Target, N-acetylglutamate synthase: MRIDYDGRQFRKLESTDGVVAVYHQRDDLVWADFAGGPVRRGSVAGTCSEDGTLRLAYTMVLTGGEVIAGHSTNTPEEGADGELLLREEWERYGPHAESGTSYLSEVTERQKQEAVR

Starting antibody Fv: VH: QVQLVQSGAEVKKPGASVKVSCKASGYNSAIYPMHWVRQAPGQGLEWMGYILPALDQIKYNEKFKGKATMTSDTSASTAYMELSSLRSDDTAVYYCARANGKIYSIAYWGQGTTVTVSS VL: DIVMTQSPSTLSASVGDRVTITCKASQSIYDQLAWYQQKPGKAPKLLISDADFLLSGVPSRFSGSGSGTEFTLTISSLQPDDFATYFCQQYKSSSLTFGQGTKLEIK

Computed backbone of the complex, before any changes:
């Protein structure tokens, strides 16, 4: 199932630090910028496959001055309240090598009106 | 549909421990924080912490560190909160609760578990 | 960390009255504030999120307002079902905190 990410906003499900990424898309090309919390500035770019899966490369500069580069595969899933979730399986390159899983939740104005359905 | 069903009421003596369970159904409980909230008789609501099983994250309200231990069994979709070295002022109703993924406010509450600590 | 202070602690009113409950935060929480209603022996019920967003199924006589550090819950015309205890709660921080509650009693 193809998903159009253009103009859609996401944040980490477990976080309330205010980091929200606004995604852009042209054909299969996807990109976004983000900042907030421990992140001074971050960017992603990559591709969207036919099933909506994102394959992204990312960079970010942390508030402590660390420069991080890595990649992720973001798989779309339906959340418990009908929201769009992205299950993010990520890996960092270089001396900070590390991997993990995160979940991103979509944020839209319409979600408030449908929250109790 | 989302349901949070807690274990039944407990009566304990001072110095004992108690483990309250919260079984989640109707959603994937491993990827949403499960909050614990206490309410002493005639008092307000007090946040105790949360557990997020899929990321091995637990955050405690500082007041309850050393008193409360939160765990989970993801295969059973069940969260646990254990209180140790019980005192009479641990007498309260204990709730498990989950935020709605669209509005980020706590919208789903368990029925509450009354723990009574009496000498 | 973020202290939520409600006033008044107890409010006596009659059916048909307009009532207002105030909640103050010790620091800016933007609009990340919820209001709950709780009746004796029951779990809290979410009424309002994001300071002013009324959840589906909540009567329109309930409204919320405010941003930053000062917030209000207003009931425009009290009904018998509205006598309960009300709590505000901030979720700007992942360390959640509640106001101490306002008990709304029949006069």
């Amino acid at each position: 199932m193809r998903i159009d990410y253009d103009g859609r906003q996401f944040r980490k499900l477990e976080s309330t630090d205010g980091v929200v990424a606004v995604y852009h898309q042209r054909d299969d090309l996807v990109w976004a910028d983000f900042a907030g919390g421990p992140v001074r500035r971050g960017s992603v770019a990559g591709t969207c496959s036919e099933d909506g899966t994102l394959r992204l490369a990312y960079t970010m500069v942390l508030t402590g001055g660390e420069v991080i580069a890595g990649h992720s595969t973001n798989t779309p899933e339906e959340g418990a309240d009908g929201e769009l979730l992205l299950r993010e399986e990520w890996e960092r390159y270089g001396p900070h090598a590390e991997s993990g899983t995160s979940y991103l939740s979509e944020v839209t104005e319409r979600q408030k009106q449908e929250a109790v359905r | 549909q989302v349901q949070l069903v807690q274990s039944g009421a407990e009566v304990k003596k001072p110095g004992a421990s108690v483990k309250v369970s919260c079984k989640a159904s109707g959603y994937n409980s491993a990827i949403y924080p499960m909050h614990w909230v206490r309410q002493a008789p005639g008092q307000g609501l007090e946040w105790m912490g949360y557990i997020l099983p899929a990321l091995d994250q637990i955050k405690y309200n500082e007041k309850f560190k050393g008193k409360a231990t939160m765990t989970s069994d993801t295969s059973a979709s069940t969260a646990y909160m254990e209180l140790s070295s019980l005192r009479s002022d641990d007498t309260a109703v204990y709730y498990c609760a989950r935020a709605n993924g669209k509005i980020y406010s706590i919208a789903y509450w368990g029925q509450g578990t009354t723990v009574t600590v009496s000498s | 960390d973020i202290v939520m202070t409600q006033s008044p602690s107890t409010l006596s009113a009659s059916v048909g009255d307009r009532v207002t409950i105030t909640c103050k935060a010790s620091q800016s929480i933007y609009d990340q504030l919820a209001w709950y209603q709780q009746k004796p022996g029951k779990a809290p019920k979410l009424l309002i999120s994001d300071a002013d967003f009324l959840l589906s199924g909540v009567p329109s006589r309930f409204s919320g307002s405010g941003s930053g550090t000062e917030f209000t819950l207003t009931i425009s015309s009290l009904q018998p079902d509205d006598f309960a205890t009300y709590f505000c709660q901030q979720y700007k921080s992942s360390s959640l905190t509640f106001g101490q509650g306002t008990k709304l009693e029949i006069k």

The site combined strand and loop residues. At the start, heavy CDR3 surrounded target D81, heavy CDR1 covered L13, A80 and Y103, and heavy CDR2 lay against E14. The light chain reached T16 and the target's C-terminal end.

Structures and outcomes here were computed rather than measured, with each mutation's effect inferred from how a structure prediction rated the interface. Numbering is sequential along each chain, not an antibody scheme. Binder residues are marked heavy or light, and unmarked residues belong to the target.

## Step 1: heavy 100 and 104

With heavy N100→F and heavy Y104→N, predicted affinity fell sharply. In CDR3, heavy N100 had hydrogen-bonded to D81, while heavy Y104 had bonded to R11 and rested against V107. The variant could not be placed reliably, so its contacts are unknown. Phenylalanine's side chain cannot replace the bond to D81, but either mutation could have caused the loss.

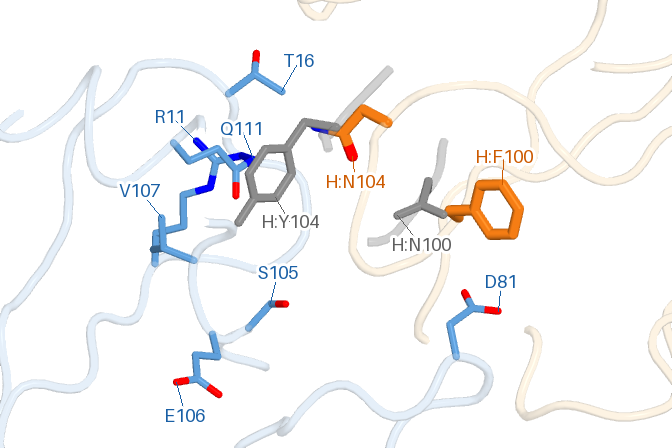
Heavy Y104→N and heavy N100→F near R11, D81 and V107, with old side chains gray, new ones orange and target residues blue. Here and below, any dashes link polar atoms that lie close in one sampled model; the text follows the consensus of the predictions, so the two can differ.

## Step 2: heavy 54 and 55

Heavy A54→I and heavy L55→E produced a large predicted gain. Both CDR2 residues had only grazed the target. Now the isoleucine packed against Y103 and the glutamate formed a salt bridge with K12, so added nonpolar contact and charge pairing may both have helped. The pose shifted, and light D31 paired with R110. Both mutations entered the parent sequence, the best design so far.

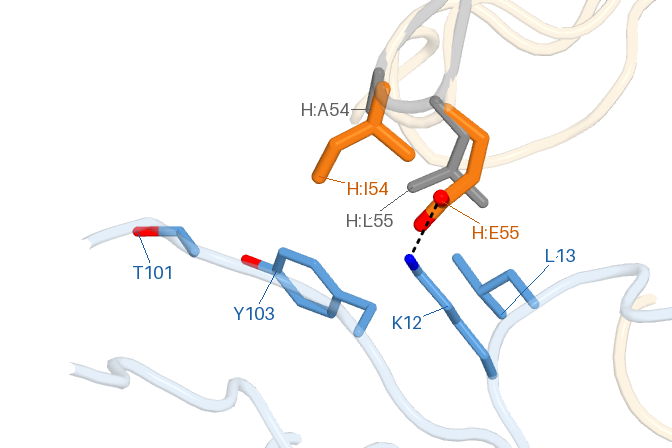
Heavy L55→E and heavy A54→I near K12, T101 and Y103, with the old binder laid onto the new pose.

## Step 3: heavy 27 and 50

The variant with heavy Y27→E and heavy Y50→H scored below the parent sequence. Heavy Y27 in CDR1 had covered A80, which the glutamate hardly reached. Heavy position 50 only brushed E14 with either ring, so lost packing on A80 is the more visible explanation.

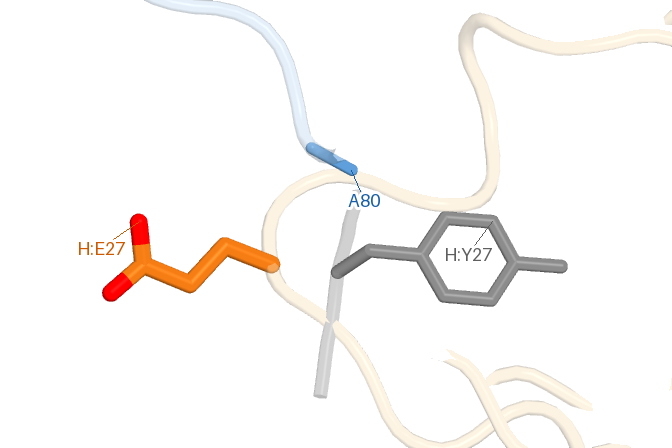
Heavy Y27→E beside target A80.

## Step 4: heavy 102 and 108

The predicted effect of heavy K102→N with heavy Y108→H was negative. The asparagine kept the lysine's contact with E83 but exchanged G82 for T108. The shorter histidine lost the tyrosine's hydrogen bond to D81. The pose also shifted, putting heavy E55 near the like-charged E14, so several changes could have contributed.

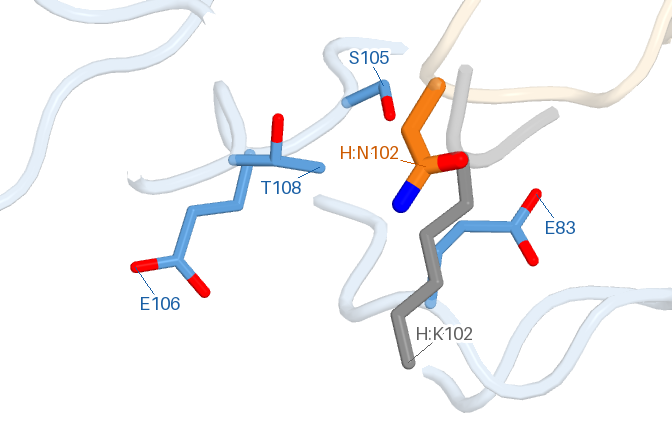
Heavy K102→N near E83 and T108, with the old binder laid onto the new pose.

## Step 5: heavy 98 and 101

Heavy R98→Y and heavy G101→A gave a large predicted loss. Both CDR3 residues had held D81, the arginine by a salt bridge and the glycine through its backbone. No trustworthy pose emerged for the variant. Tyrosine removed the positive charge, and alanine may have crowded or reshaped the loop, but the effects were not separated.

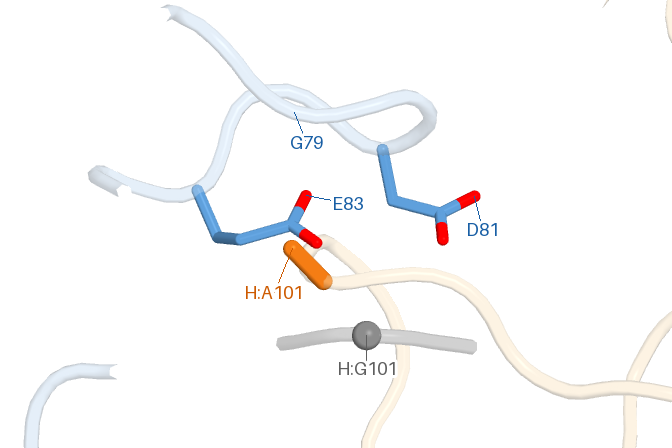
Heavy G101→A near G79, D81 and E83, with the variant laid onto the earlier pose.

## Step 6: heavy 103 and light 32

Predicted affinity rose sharply with heavy I103→T and light Q32→Y. The isoleucine had made no lasting contact, whereas the threonine's backbone hydrogen-bonded to Q111. In light CDR1, the glutamine had touched R110, and the new ring lay against both T16 and Q111. Bridging the target's loop and helix plausibly outweighed the lost salt bridge between light D31 and R110. Both mutations were carried forward.

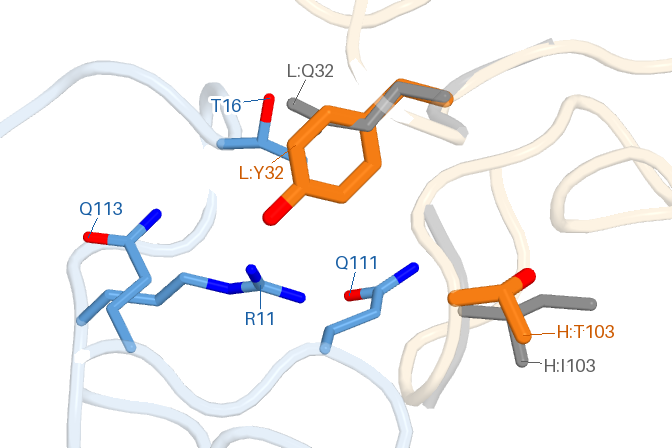
Light Q32→Y and heavy I103→T near T16 and Q111, with the old binder laid onto the new pose.

## Step 7: heavy 50 and light 91

Combining heavy Y50→G with light Y91→D gave a design predicted to bind far worse. Glycine removed a ring that by now packed against E14. In light CDR3, the aspartate traded the tyrosine's backbone bond to T16 for a backbone bond and salt bridge to R110, and the pose moved. The new charge pair apparently could not make up for the disruption along the E14 and T16 loop.

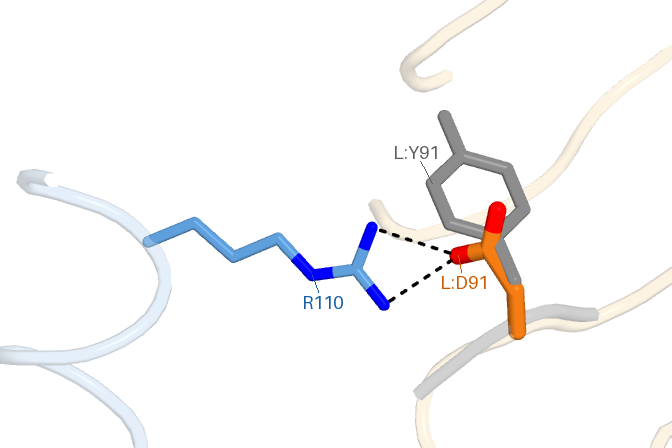
Light Y91→D beside R110, with the old binder laid onto the new pose.

## Step 8: heavy 57 and 104

Heavy Q57→K and heavy Y104→T left predicted affinity about level, and the parent sequence stayed. The lysine formed a salt bridge with E14, which the glutamine had scarcely touched. Heavy Y104 had lain across R11, K12, L13, S15 and T16 and bonded to the K12 backbone, while threonine kept only T16. Either the salt bridge offset that loss, or the ring mattered less than its contacts suggested.

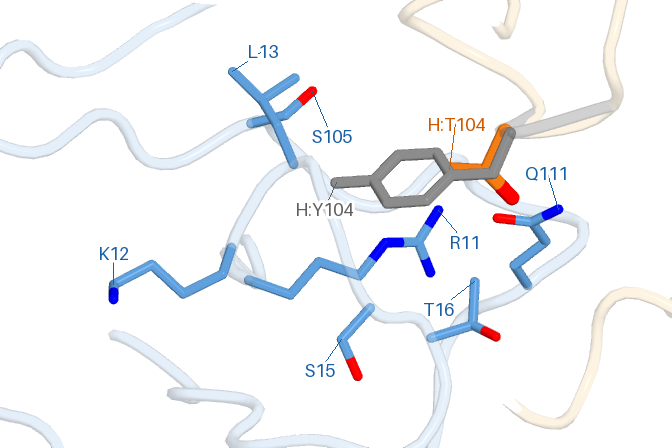
Heavy Y104→T among R11, K12, L13, S15 and T16.

## Step 9: light 31 and 91

Light D31→S with light Y91→F scored above the parent sequence, and both were kept. The aspartate had no stable partner, while serine hydrogen-bonded to E114, an acid that should suit a neutral donor better. Phenylalanine retained the backbone bond to T16 and added packing there. Heavy L52 and heavy Q57 also gained contact with E14, so the benefit may have been spread across both chains.

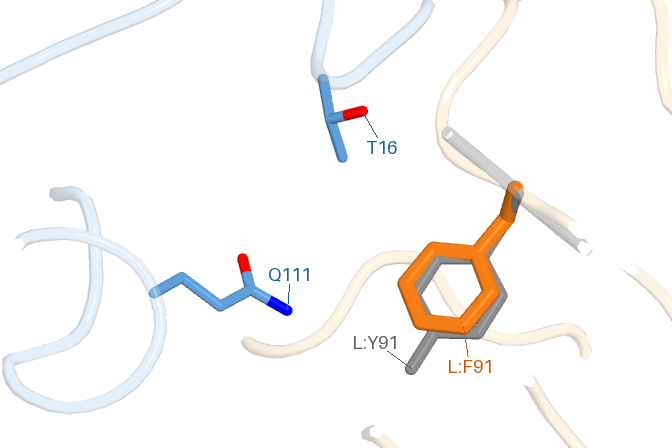
Light Y91→F near T16 and Q111.

## Step 10: heavy 32 and light 50

A large predicted loss followed heavy Y32→R and light D50→S. The tyrosine had packed against L13 and A80 and hydrogen-bonded to E83 and the A80 backbone. Arginine kept L13 and formed a salt bridge with E83, but let go of A80. Light D50 had held R110 and Q111 through charge pairing and hydrogen bonds, whereas serine merely rested on R110 and bonded to E114. Both original residues probably fitted their surroundings more closely.

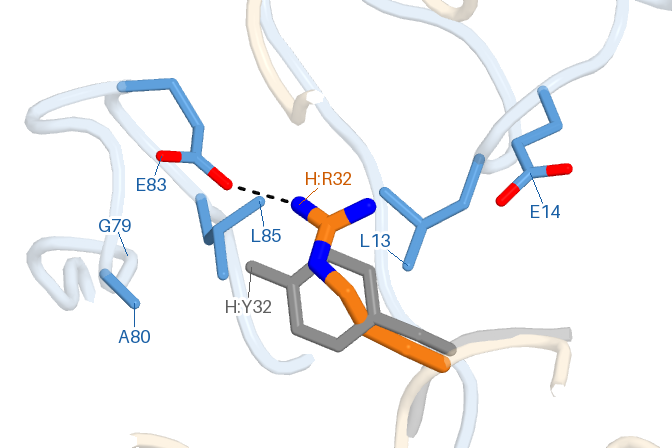
Heavy Y32→R near L13, A80 and E83.

## Step 11: light 32 and 52

The predicted effect of light Y32→F and light D52→Y was roughly neutral, and neither was kept. Phenylalanine preserved the packing on T16 and Q111 and reached E114, suggesting that the ring mattered more than its hydroxyl. At light position 52 in CDR2, packing against R110 replaced a salt bridge to it.

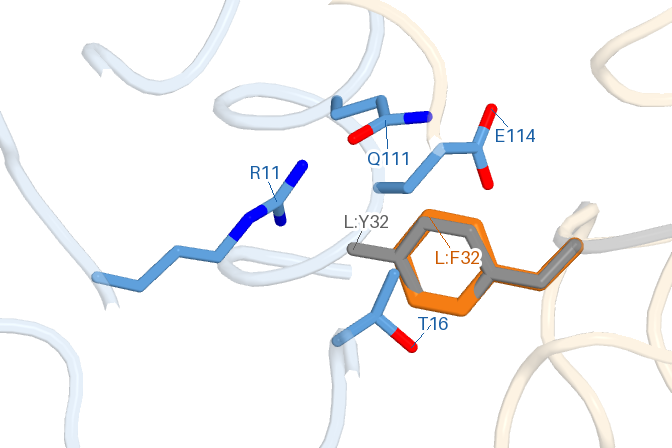
Light Y32→F near T16, Q111 and E114.

## Step 12: heavy 103 and light 91

Heavy T103→L with light F91→H scored about even with the parent sequence, which was retained. Leucine made the same backbone bond to Q111, so that bond did not require threonine. Histidine lost the phenylalanine's hold on T16, though a new backbone-to-backbone bond between light K92 and T16 may have compensated.

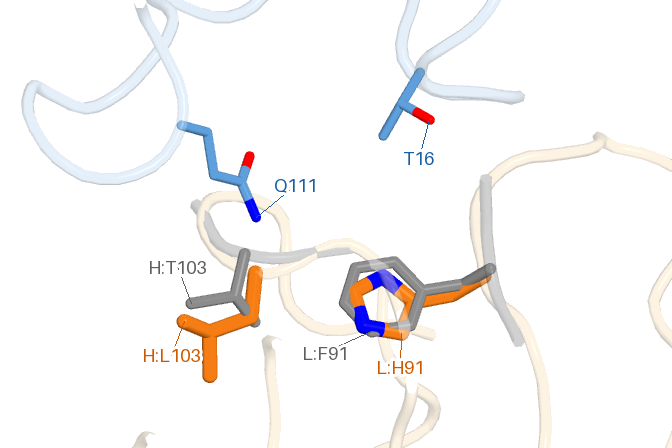
Light F91→H and heavy T103→L near T16 and Q111.

## Step 13: heavy 101 and 104

With heavy G101→N and heavy Y104→W, predicted affinity fell steeply. Asparagine kept the backbone bond to D81 and added side-chain bonds to R11, E83 and S105. Tryptophan stayed on R11 and T16 but left K12, L13, S15 and S105 for V107 and Q111. Despite the added hydrogen bonds, the larger residues may have kept CDR3 from seating as before.

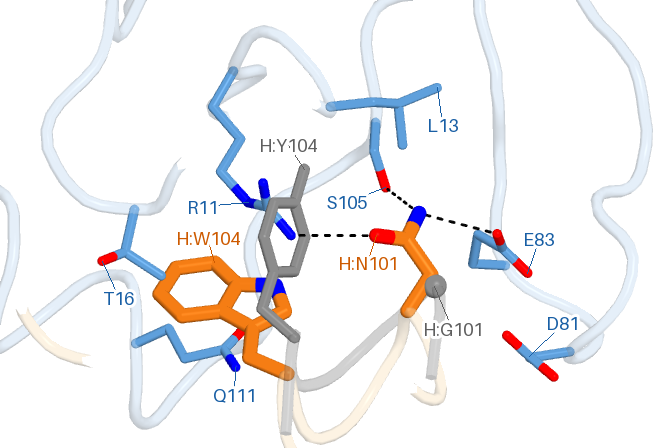
Heavy Y104→W and heavy G101→N near R11, T16, D81 and E83.

## Step 14: heavy 55 and light 92

The variant carrying heavy E55→Y and light K92→L scored far below the parent sequence. Tyrosine packed against K12 and L13 and bonded to the Y103 backbone, but gave up the salt bridge to K12. Light position 92 left T16 for R110, Q113 and E114 as the pose shifted. Any relief from removing an acid near E14 seems to have been outweighed.

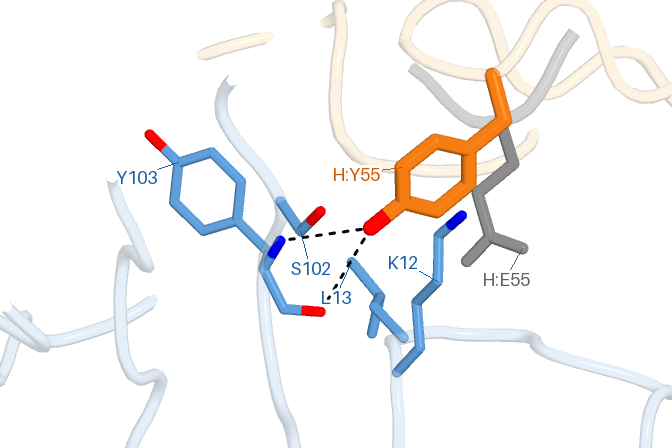
Heavy E55→Y near K12, L13 and Y103, with the old binder laid onto the new pose.

## Step 15: heavy 102 and light 32

Heavy K102→L and light Y32→Q had a strongly negative predicted effect. The lysine had lain against G82 and E83, and leucine put a nonpolar group against the acids D81 and E83. Restoring glutamine removed the ring between T16 and Q111. This fits the idea that the ring helped in step 6, although neither step isolated it.

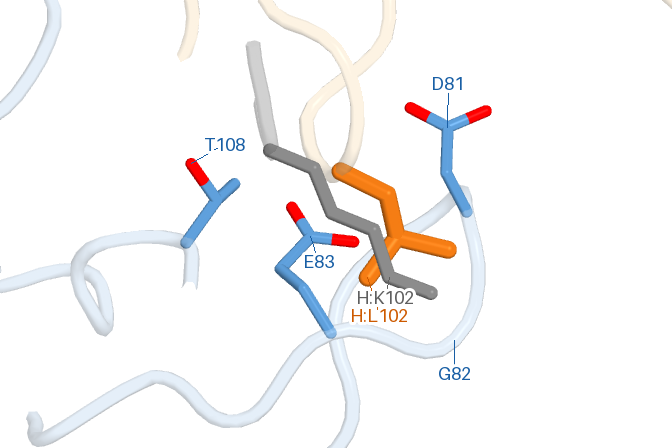
Heavy K102→L near D81, G82 and E83.

## Step 16: heavy 50 and light 30

Predicted affinity hardly moved with heavy Y50→F and light Y30→N, so the parent sequence stood. Phenylalanine packed against E14 as tyrosine had. Asparagine lost the contact that light Y30 made with E114, and light S31 lost its bond there too, suggesting that E114 contributed little.

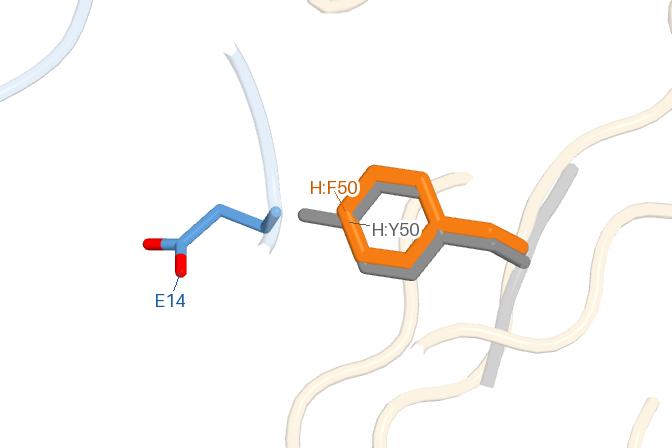
Heavy Y50→F beside target E14.

## The best design and what the predictions favor

The highest-ranked design was that of step 9, predicted to bind far better than the start. It carried heavy A54→I, heavy L55→E, heavy I103→T, light D31→S, light Q32→Y and light Y91→F.

Final sequence: VH: QVQLVQSGAEVKKPGASVKVSCKASGYNSAIYPMHWVRQAPGQGLEWMGYILPIEDQIKYNEKFKGKATMTSDTSASTAYMELSSLRSDDTAVYYCARANGKTYSIAYWGQGTTVTVSS VL: DIVMTQSPSTLSASVGDRVTITCKASQSIYSYLAWYQQKPGKAPKLLISDADFLLSGVPSRFSGSGSGTEFTLTISSLQPDDFATYFCQQFKSSSLTFGQGTKLEIK

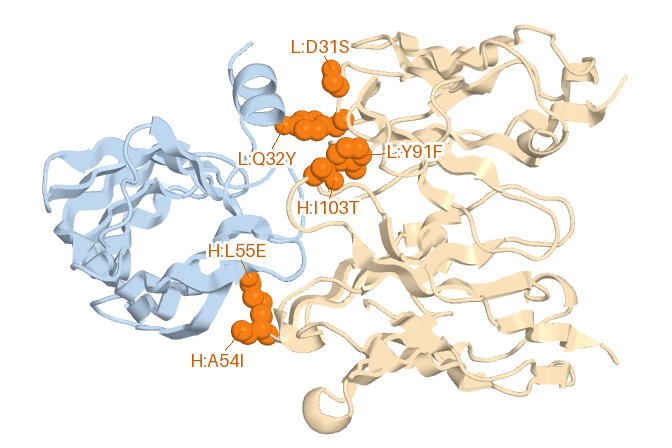
The final complex, with the target pale blue, the binder pale orange and side chains that differ from the start as orange spheres.

Because mutations came in pairs, preferences at single positions remain inferences. Around the acidic stretch from A80 to E83, the predictions favor positive charges at heavy R98 and heavy K102, a polar heavy N100, a small heavy G101, and tyrosines at heavy 27, 32 and 108. On the neighboring surface, they favor a branched nonpolar residue at heavy 54 against Y103, an acid at heavy 55 facing K12, and tyrosine or phenylalanine at heavy 50 against E14.

For the light chain, they favor an aromatic ring at light 32 between T16 and Q111, an acid at light 50 facing R110, and light CDR3 backbone bonds to T16. There appears to be more freedom at heavy 103, light 30 and light 52. The predictions argue against nonpolar replacements for the polar partners of D81 and E83, against enlarging heavy 101 and 104 together, and against changes that draw light CDR3 from T16 toward the helix, even when they create a new salt bridge.